Mutating a nanobody against a Burkholderia carrier domain

The target was a carrier domain-containing protein from the Burkholderia cepacia complex.

Target sequence: MSNDTRDTVRTFLQGLTNRPFIDQEENLFERGLLTSLTAMAVVDWIETTFGFTVEGDDLTQANLGSIRAIAAYIDSRLTGAAPVAAGGNACATNAA

Starting nanobody, numbered sequentially rather than by an antibody scheme: EVQLQASGGGLVQAGGSLRLSCAASGSNPSIDYMAWYRQSPGKERELVAKSVVGRLTYADSVKGRFTISNDAAKNTVDLQMNSLKPEDTAVYYCNAAWVEILGSSFKRSSVWGQGTQVTVSS

Every structure and binding effect described here was computed, and none was measured.

The first round made V52Y/F106S/R108K, and the predicted effect was strongly negative. In the starting nanobody, V52 of CDR2 rested on the target's A41 and D44. In CDR3, F106 nestled among target residues F29, L59, T60, Q61 and L64, and R108 formed a salt bridge with the target's E47. The variant could not be placed reliably. Losing the phenyl ring was a plausible cause, but the mutations could not be separated, and the starting sequence remained the working design.

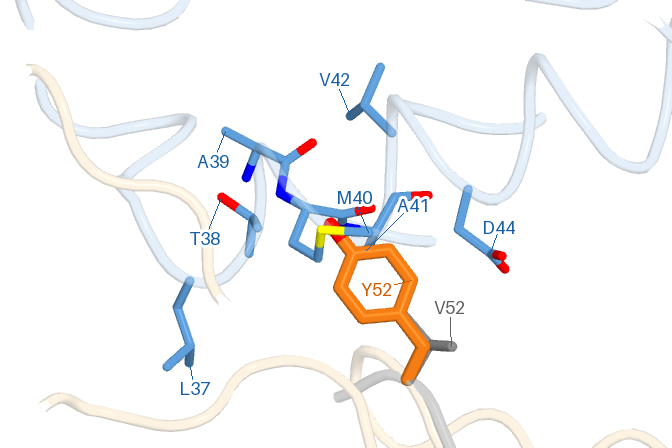
V52Y laid onto the earlier pose near target A41 and D44, with the old side chain gray, the new one orange and target residues blue. The close-ups each come from a single predicted structure, whose polar contacts are dashed; the discussion ignores those that don't recur across predictions.

Round two, A97P/S104G, was predicted to impair binding severely and was dropped. The binder's A97 had lain against target M40, while S104 shared a main-chain hydrogen bond with target Q61. No dependable pose emerged. Proline restricts a backbone and glycine loosens it, so either might have disturbed the shape of CDR3.

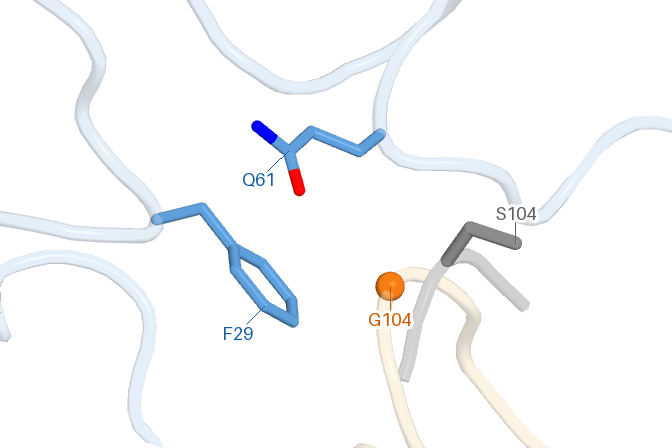
S104G beside target F29 and Q61.

V53M/F106Y, in round three, was expected to leave affinity about unchanged. Valine had contacted the target's A41, and the longer methionine also reached L16, L37 and T38. Tyrosine preserved the phenylalanine's contacts and added target L34. The broader packing brought no evident benefit, and neither mutation was kept.

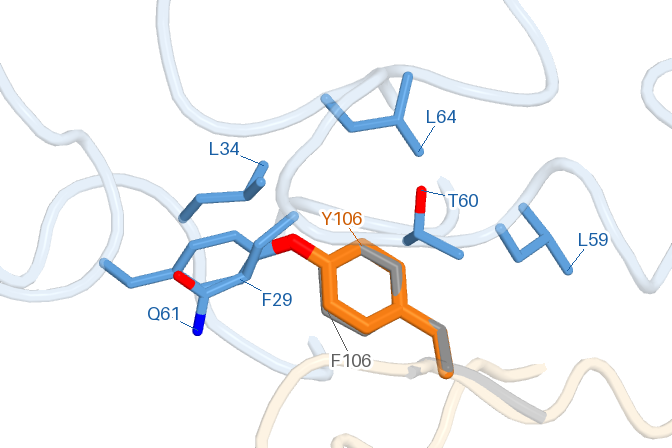
F106Y among target F29, L34, L59, Q61 and L64.

Round four introduced K50F/R108H, giving what was expected to be a much weaker binder. K50 had formed a salt bridge with target D44 and a hydrogen bond to target T48. Replacing it along with R108 removed the positive charges facing the target's D44 and E47. That probably mattered, although the rejected variant gave no trustworthy pose to inspect.

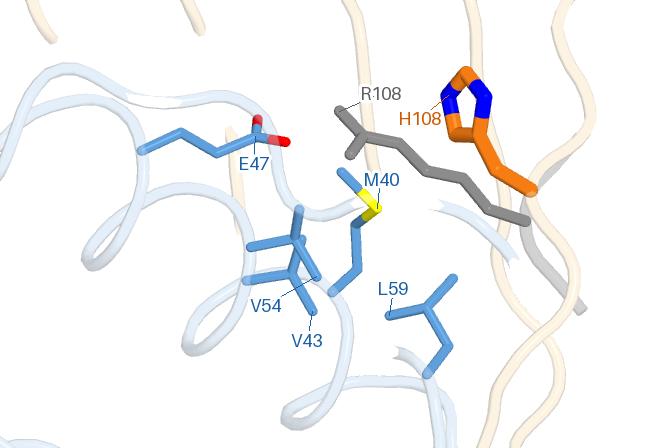
R108H laid onto the earlier pose, with target M40, E47, V54 and L59.

In round five, D32H/V99L was predicted to improve binding. Aspartate in CDR1 had only grazed the target's L37, whereas histidine packed against it, plausibly a better neighbor for a nonpolar side chain. Leucine covered target A39 and M40, as valine had. Elsewhere, binder R55 gained target F12 and R108 hydrogen-bonded to the backbone of target V54, while I101 lost target T35. Both mutations entered the working design.

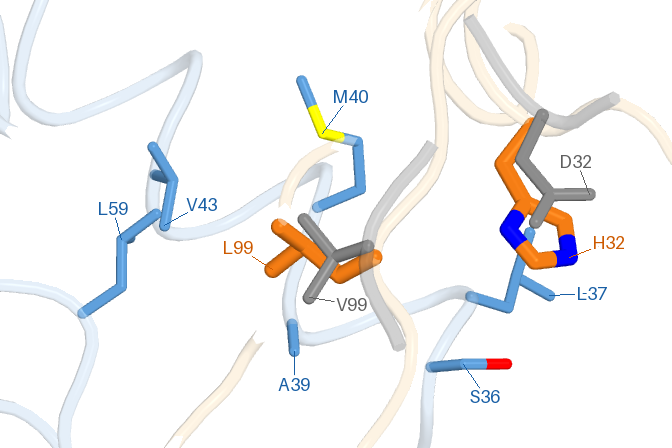
D32H and V99L near target L37, A39 and M40.

Round six tried V52I/V53I/S104P, which was expected to enhance affinity. In the working design, V52 had packed against target A41 and V53 had merely brushed it. Now I52 spanned target A41 and D44, and I53 settled on target L37 and T38, suggesting that slightly larger aliphatic groups fitted this helix better. Proline retained the backbone hydrogen bond with target Q61 and may have stiffened the loop. All three were carried forward, their separate contributions unknown.

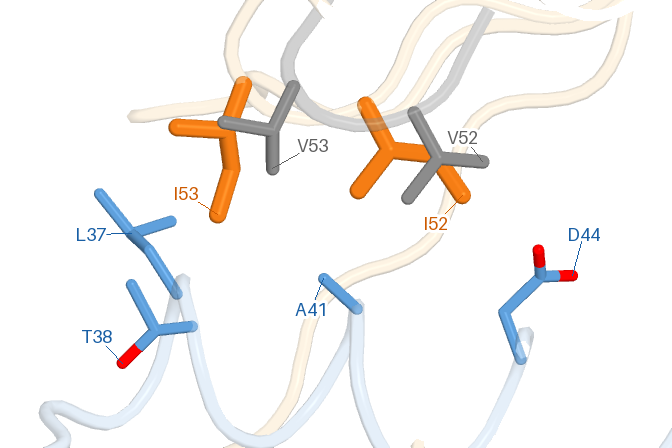
V52I and V53I against target L37, T38, A41 and D44.

For L99D/F106Y in round seven, the predicted effect was strongly negative. L99 had lain on the target's A39, M40 and L59. The binder now adopted a different pose, with D99 making a backbone hydrogen bond to target S36 and Y106 packing only on target Q61. Since tyrosine had been tolerated earlier, a charge on that nonpolar patch was the likelier culprit. The pair was discarded.

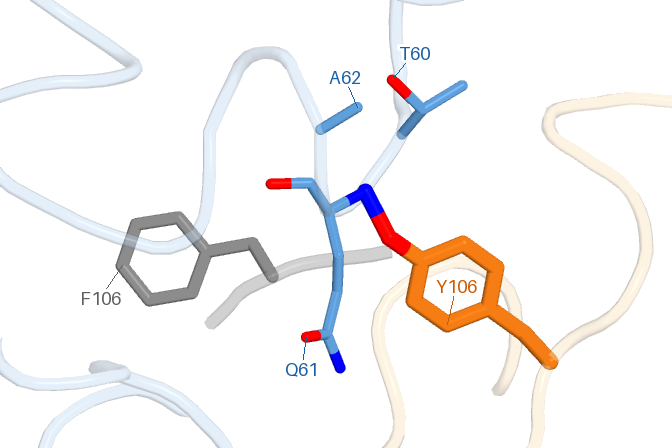
F106Y, with the old binder laid onto the new pose, near target T60, Q61 and A62.

Round eight, I52L/L99V, was expected to reduce affinity and was not retained. L52 still met target A41 and D44, but V99 no longer reached target L59, and binder I53 lost target T38. New packing by the binder's A97, I101 and F106 apparently did not compensate. Together with round five, this suggested a preference for leucine over valine at position 99.

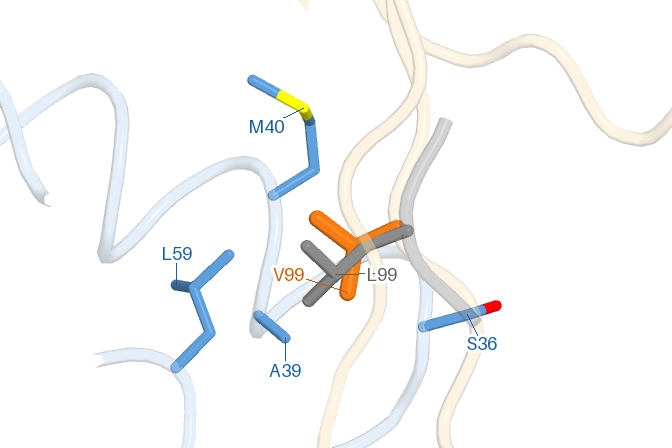
L99V beside target A39, M40 and L59.

The ninth round made H32M/I101Q, which was predicted to impair binding. Methionine scarcely reached target L37, where histidine had packed. I101 had rested on target F29 and S36, but the polar glutamine only skimmed the target's S36 and Q61. Binder Y33 also lost target M40, though A97 gained it. Looser packing at either mutated site could have been responsible, so the working design stood.

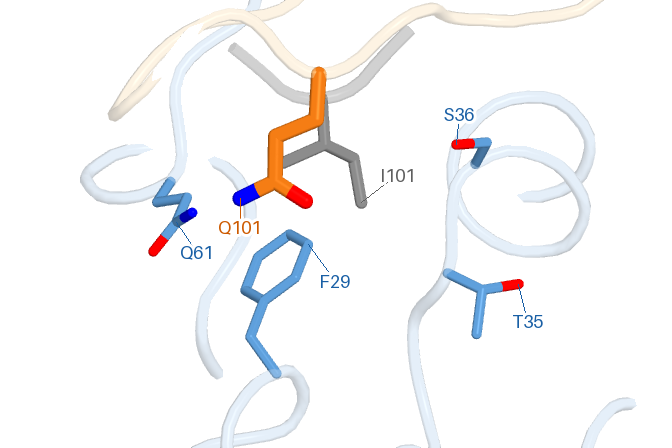
I101Q near target F29, S36 and Q61.

A far weaker binder was expected from K50Q/L99I in round ten, and it was set aside. Glutamine hydrogen-bonded to target D44 but gave up lysine's salt bridge there and its bond to target T48. Isoleucine kept target A39 and M40 while exchanging L59 for V43, and binder F106 slipped off target F29. The lost charge echoed round four, though branching close to the backbone at position 99 may also have contributed.

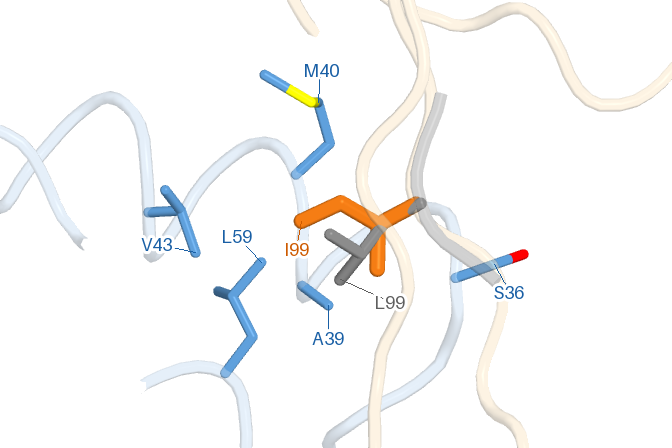
L99I among target A39, M40, V43 and L59.

Round eleven brought I53T/L99M, with an essentially neutral predicted effect. Threonine held the target's L37 but released T38, while methionine stretched across target S36, A39, M40 and V43. Binder H32 spread onto target S36 and M40, but K50 lost target T48 and F106 lost target F29. A long, flexible hydrophobe thus seemed acceptable at position 99, though neither mutation was adopted.

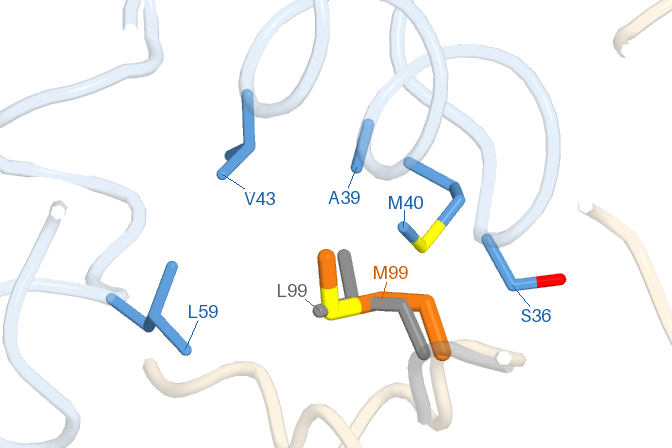
L99M beside target S36, A39, M40 and V43.

In round twelve, I52L/K107R was expected to make little difference to affinity, and the working design stayed as it was. Leucine retained target A41 and D44 and added M40. Neither lysine nor arginine at position 107 engaged the target steadily. This apparent tolerance of I52L pointed toward L99V as the costly mutation in round eight.

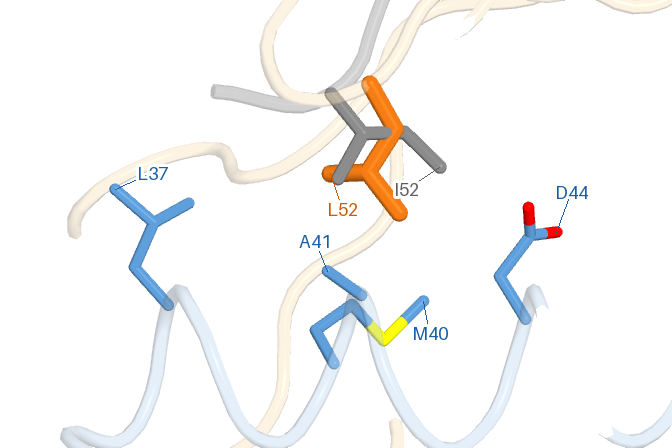
I52L against target M40, A41 and D44.

L99A/P104E followed in round thirteen and was predicted to impair binding greatly. Of leucine's target partners A39, M40 and L59, alanine kept only M40. Glutamate preserved the backbone hydrogen bond with target Q61, but binder F106 traded its packing there for target A39. An underfilled hydrophobic patch, a slacker loop or both could explain the result. Neither mutation went forward.

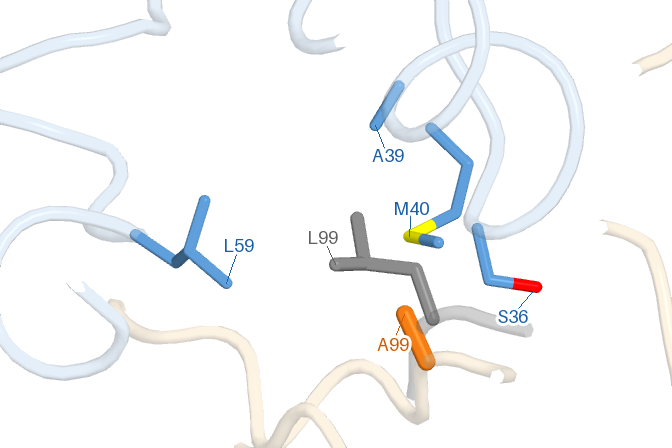
L99A near target A39, M40 and L59.

Round fourteen combined N28D/L102R/S105T, and the predicted effect was negative. Positions 28 and 102 had no lasting target contact before or after, and threonine, like serine, only brushed target L59 and T60. Binder H32 lost target L37 and K50 lost its bond to target T48, while R55 gained target W45. Contacts at the mutated sites did not explain the decline, and the set was dropped.

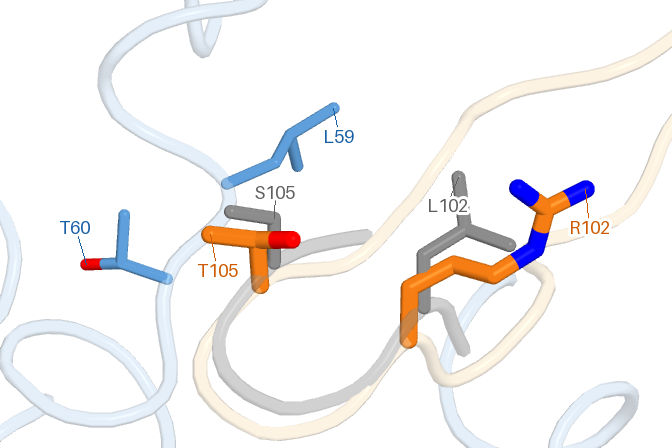
S105T and L102R, with target L59 and T60.

Round fifteen paired Y33L/S105T and was expected to enhance affinity greatly. Tyrosine in CDR1 had packed against target M40, while leucine met both M40 and D44. The neighboring binder residue H32 gained target S36 and M40, and T105 still only skirted target L59 and T60. Removing the bulky ring may have let CDR1 sit more snugly on the helix, although Y33L was never tested alone and H32 had made similar gains in neutral rounds. This became the working design.

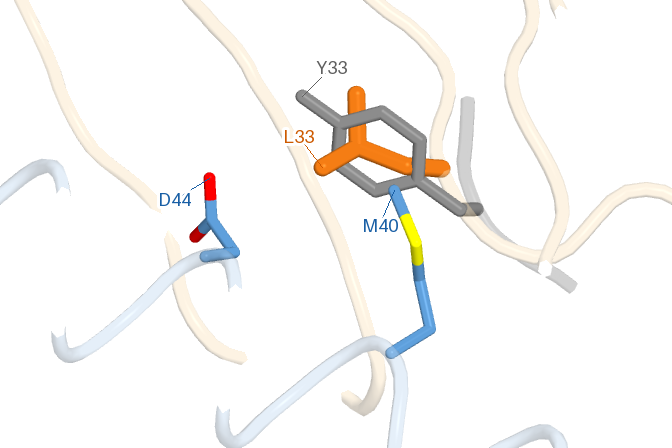
Y33L beside target M40 and D44.

With T105S/F106I/R108W, round sixteen was expected to yield a much weaker binder. The pose shifted, leaving S105 without steady contact and I106 touching only target F29. Tryptophan took over the phenylalanine's former site, abandoning arginine's bonds to target E47 and V54. Binder K50 moved to those partners, while H32 lost target L37 and L33 lost target M40 and D44. Filling the aromatic site from another position apparently pulled the interface out of register, and the variant was rejected.

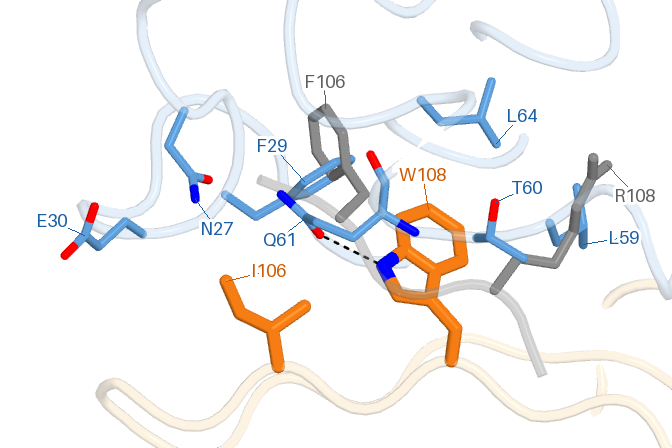
R108W and F106I, with the old binder laid onto the new pose, near target F29, L59, Q61 and L64.

Round seventeen tested K50H/I52D, which was expected to reduce affinity sharply. Histidine hydrogen-bonded to target D44 without lysine's salt bridge or its bond to target T48. I52 had covered target L37, M40 and A41, whereas aspartate lay on A41 and D44, bringing negative charges together. Binder H32 and I53 also lost packing. Removing an attraction while adding a repulsion at the same target residue was the likely problem, and neither mutation was kept.

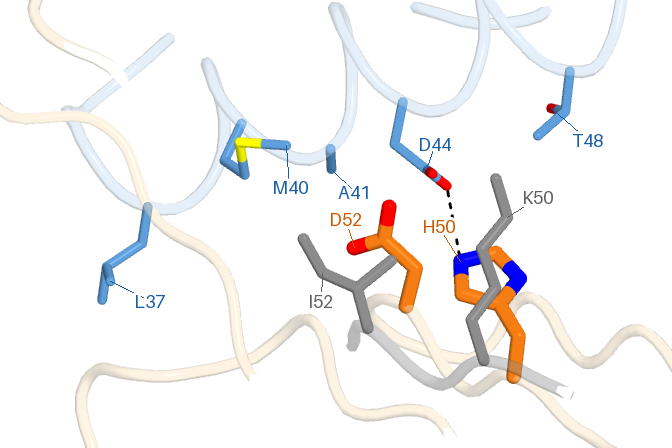
I52D and K50H near target A41, D44 and T48.

The best design overall came from round fifteen and carried D32H/Y33L/V52I/V53I/V99L/S104P/S105T. It was expected to be a far stronger binder than the starting nanobody, and its interface was modelled with confidence.

Final sequence: EVQLQASGGGLVQAGGSLRLSCAASGSNPSIHLMAWYRQSPGKERELVAKSIIGRLTYADSVKGRFTISNDAAKNTVDLQMNSLKPEDTAVYYCNAAWLEILGPTFKRSSVWGQGTQVTVSS

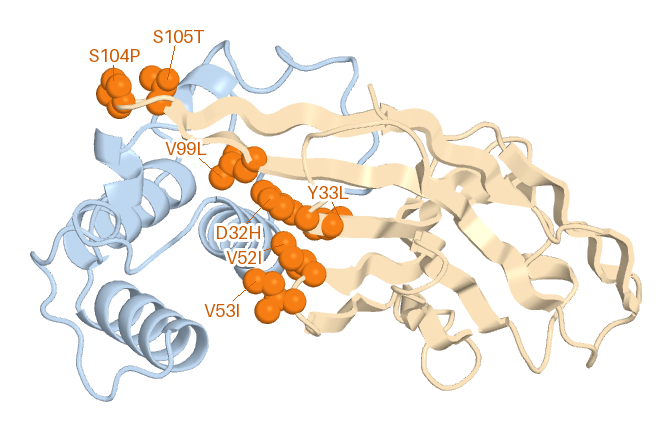
The final complex, with the target pale blue, the binder pale orange and side chains that differ from the start as orange spheres.

The predictions favored a binder that covered the target's helical stretch from S36 to A41 with medium-sized, mostly aliphatic side chains. Binder H32, L33, I52, I53 and L99 did this, with leucine apparently tolerated at 52, methionine or threonine at 53, and methionine at 99. Beside that patch, they favored hydrophobic I101 on target F29, backbone hydrogen bonds from CDR3 to target L59 and Q61, and an aromatic ring at binder position 106 among target F29, L59 and L64. The target's D44 and E47 were best matched by the long, positive side chains of binder K50 and R108. Although mutations always came in groups, the predictions argued against removing those charges or that ring, placing an acid at 52 or 99, shortening the side chain at 99, or making 101 polar.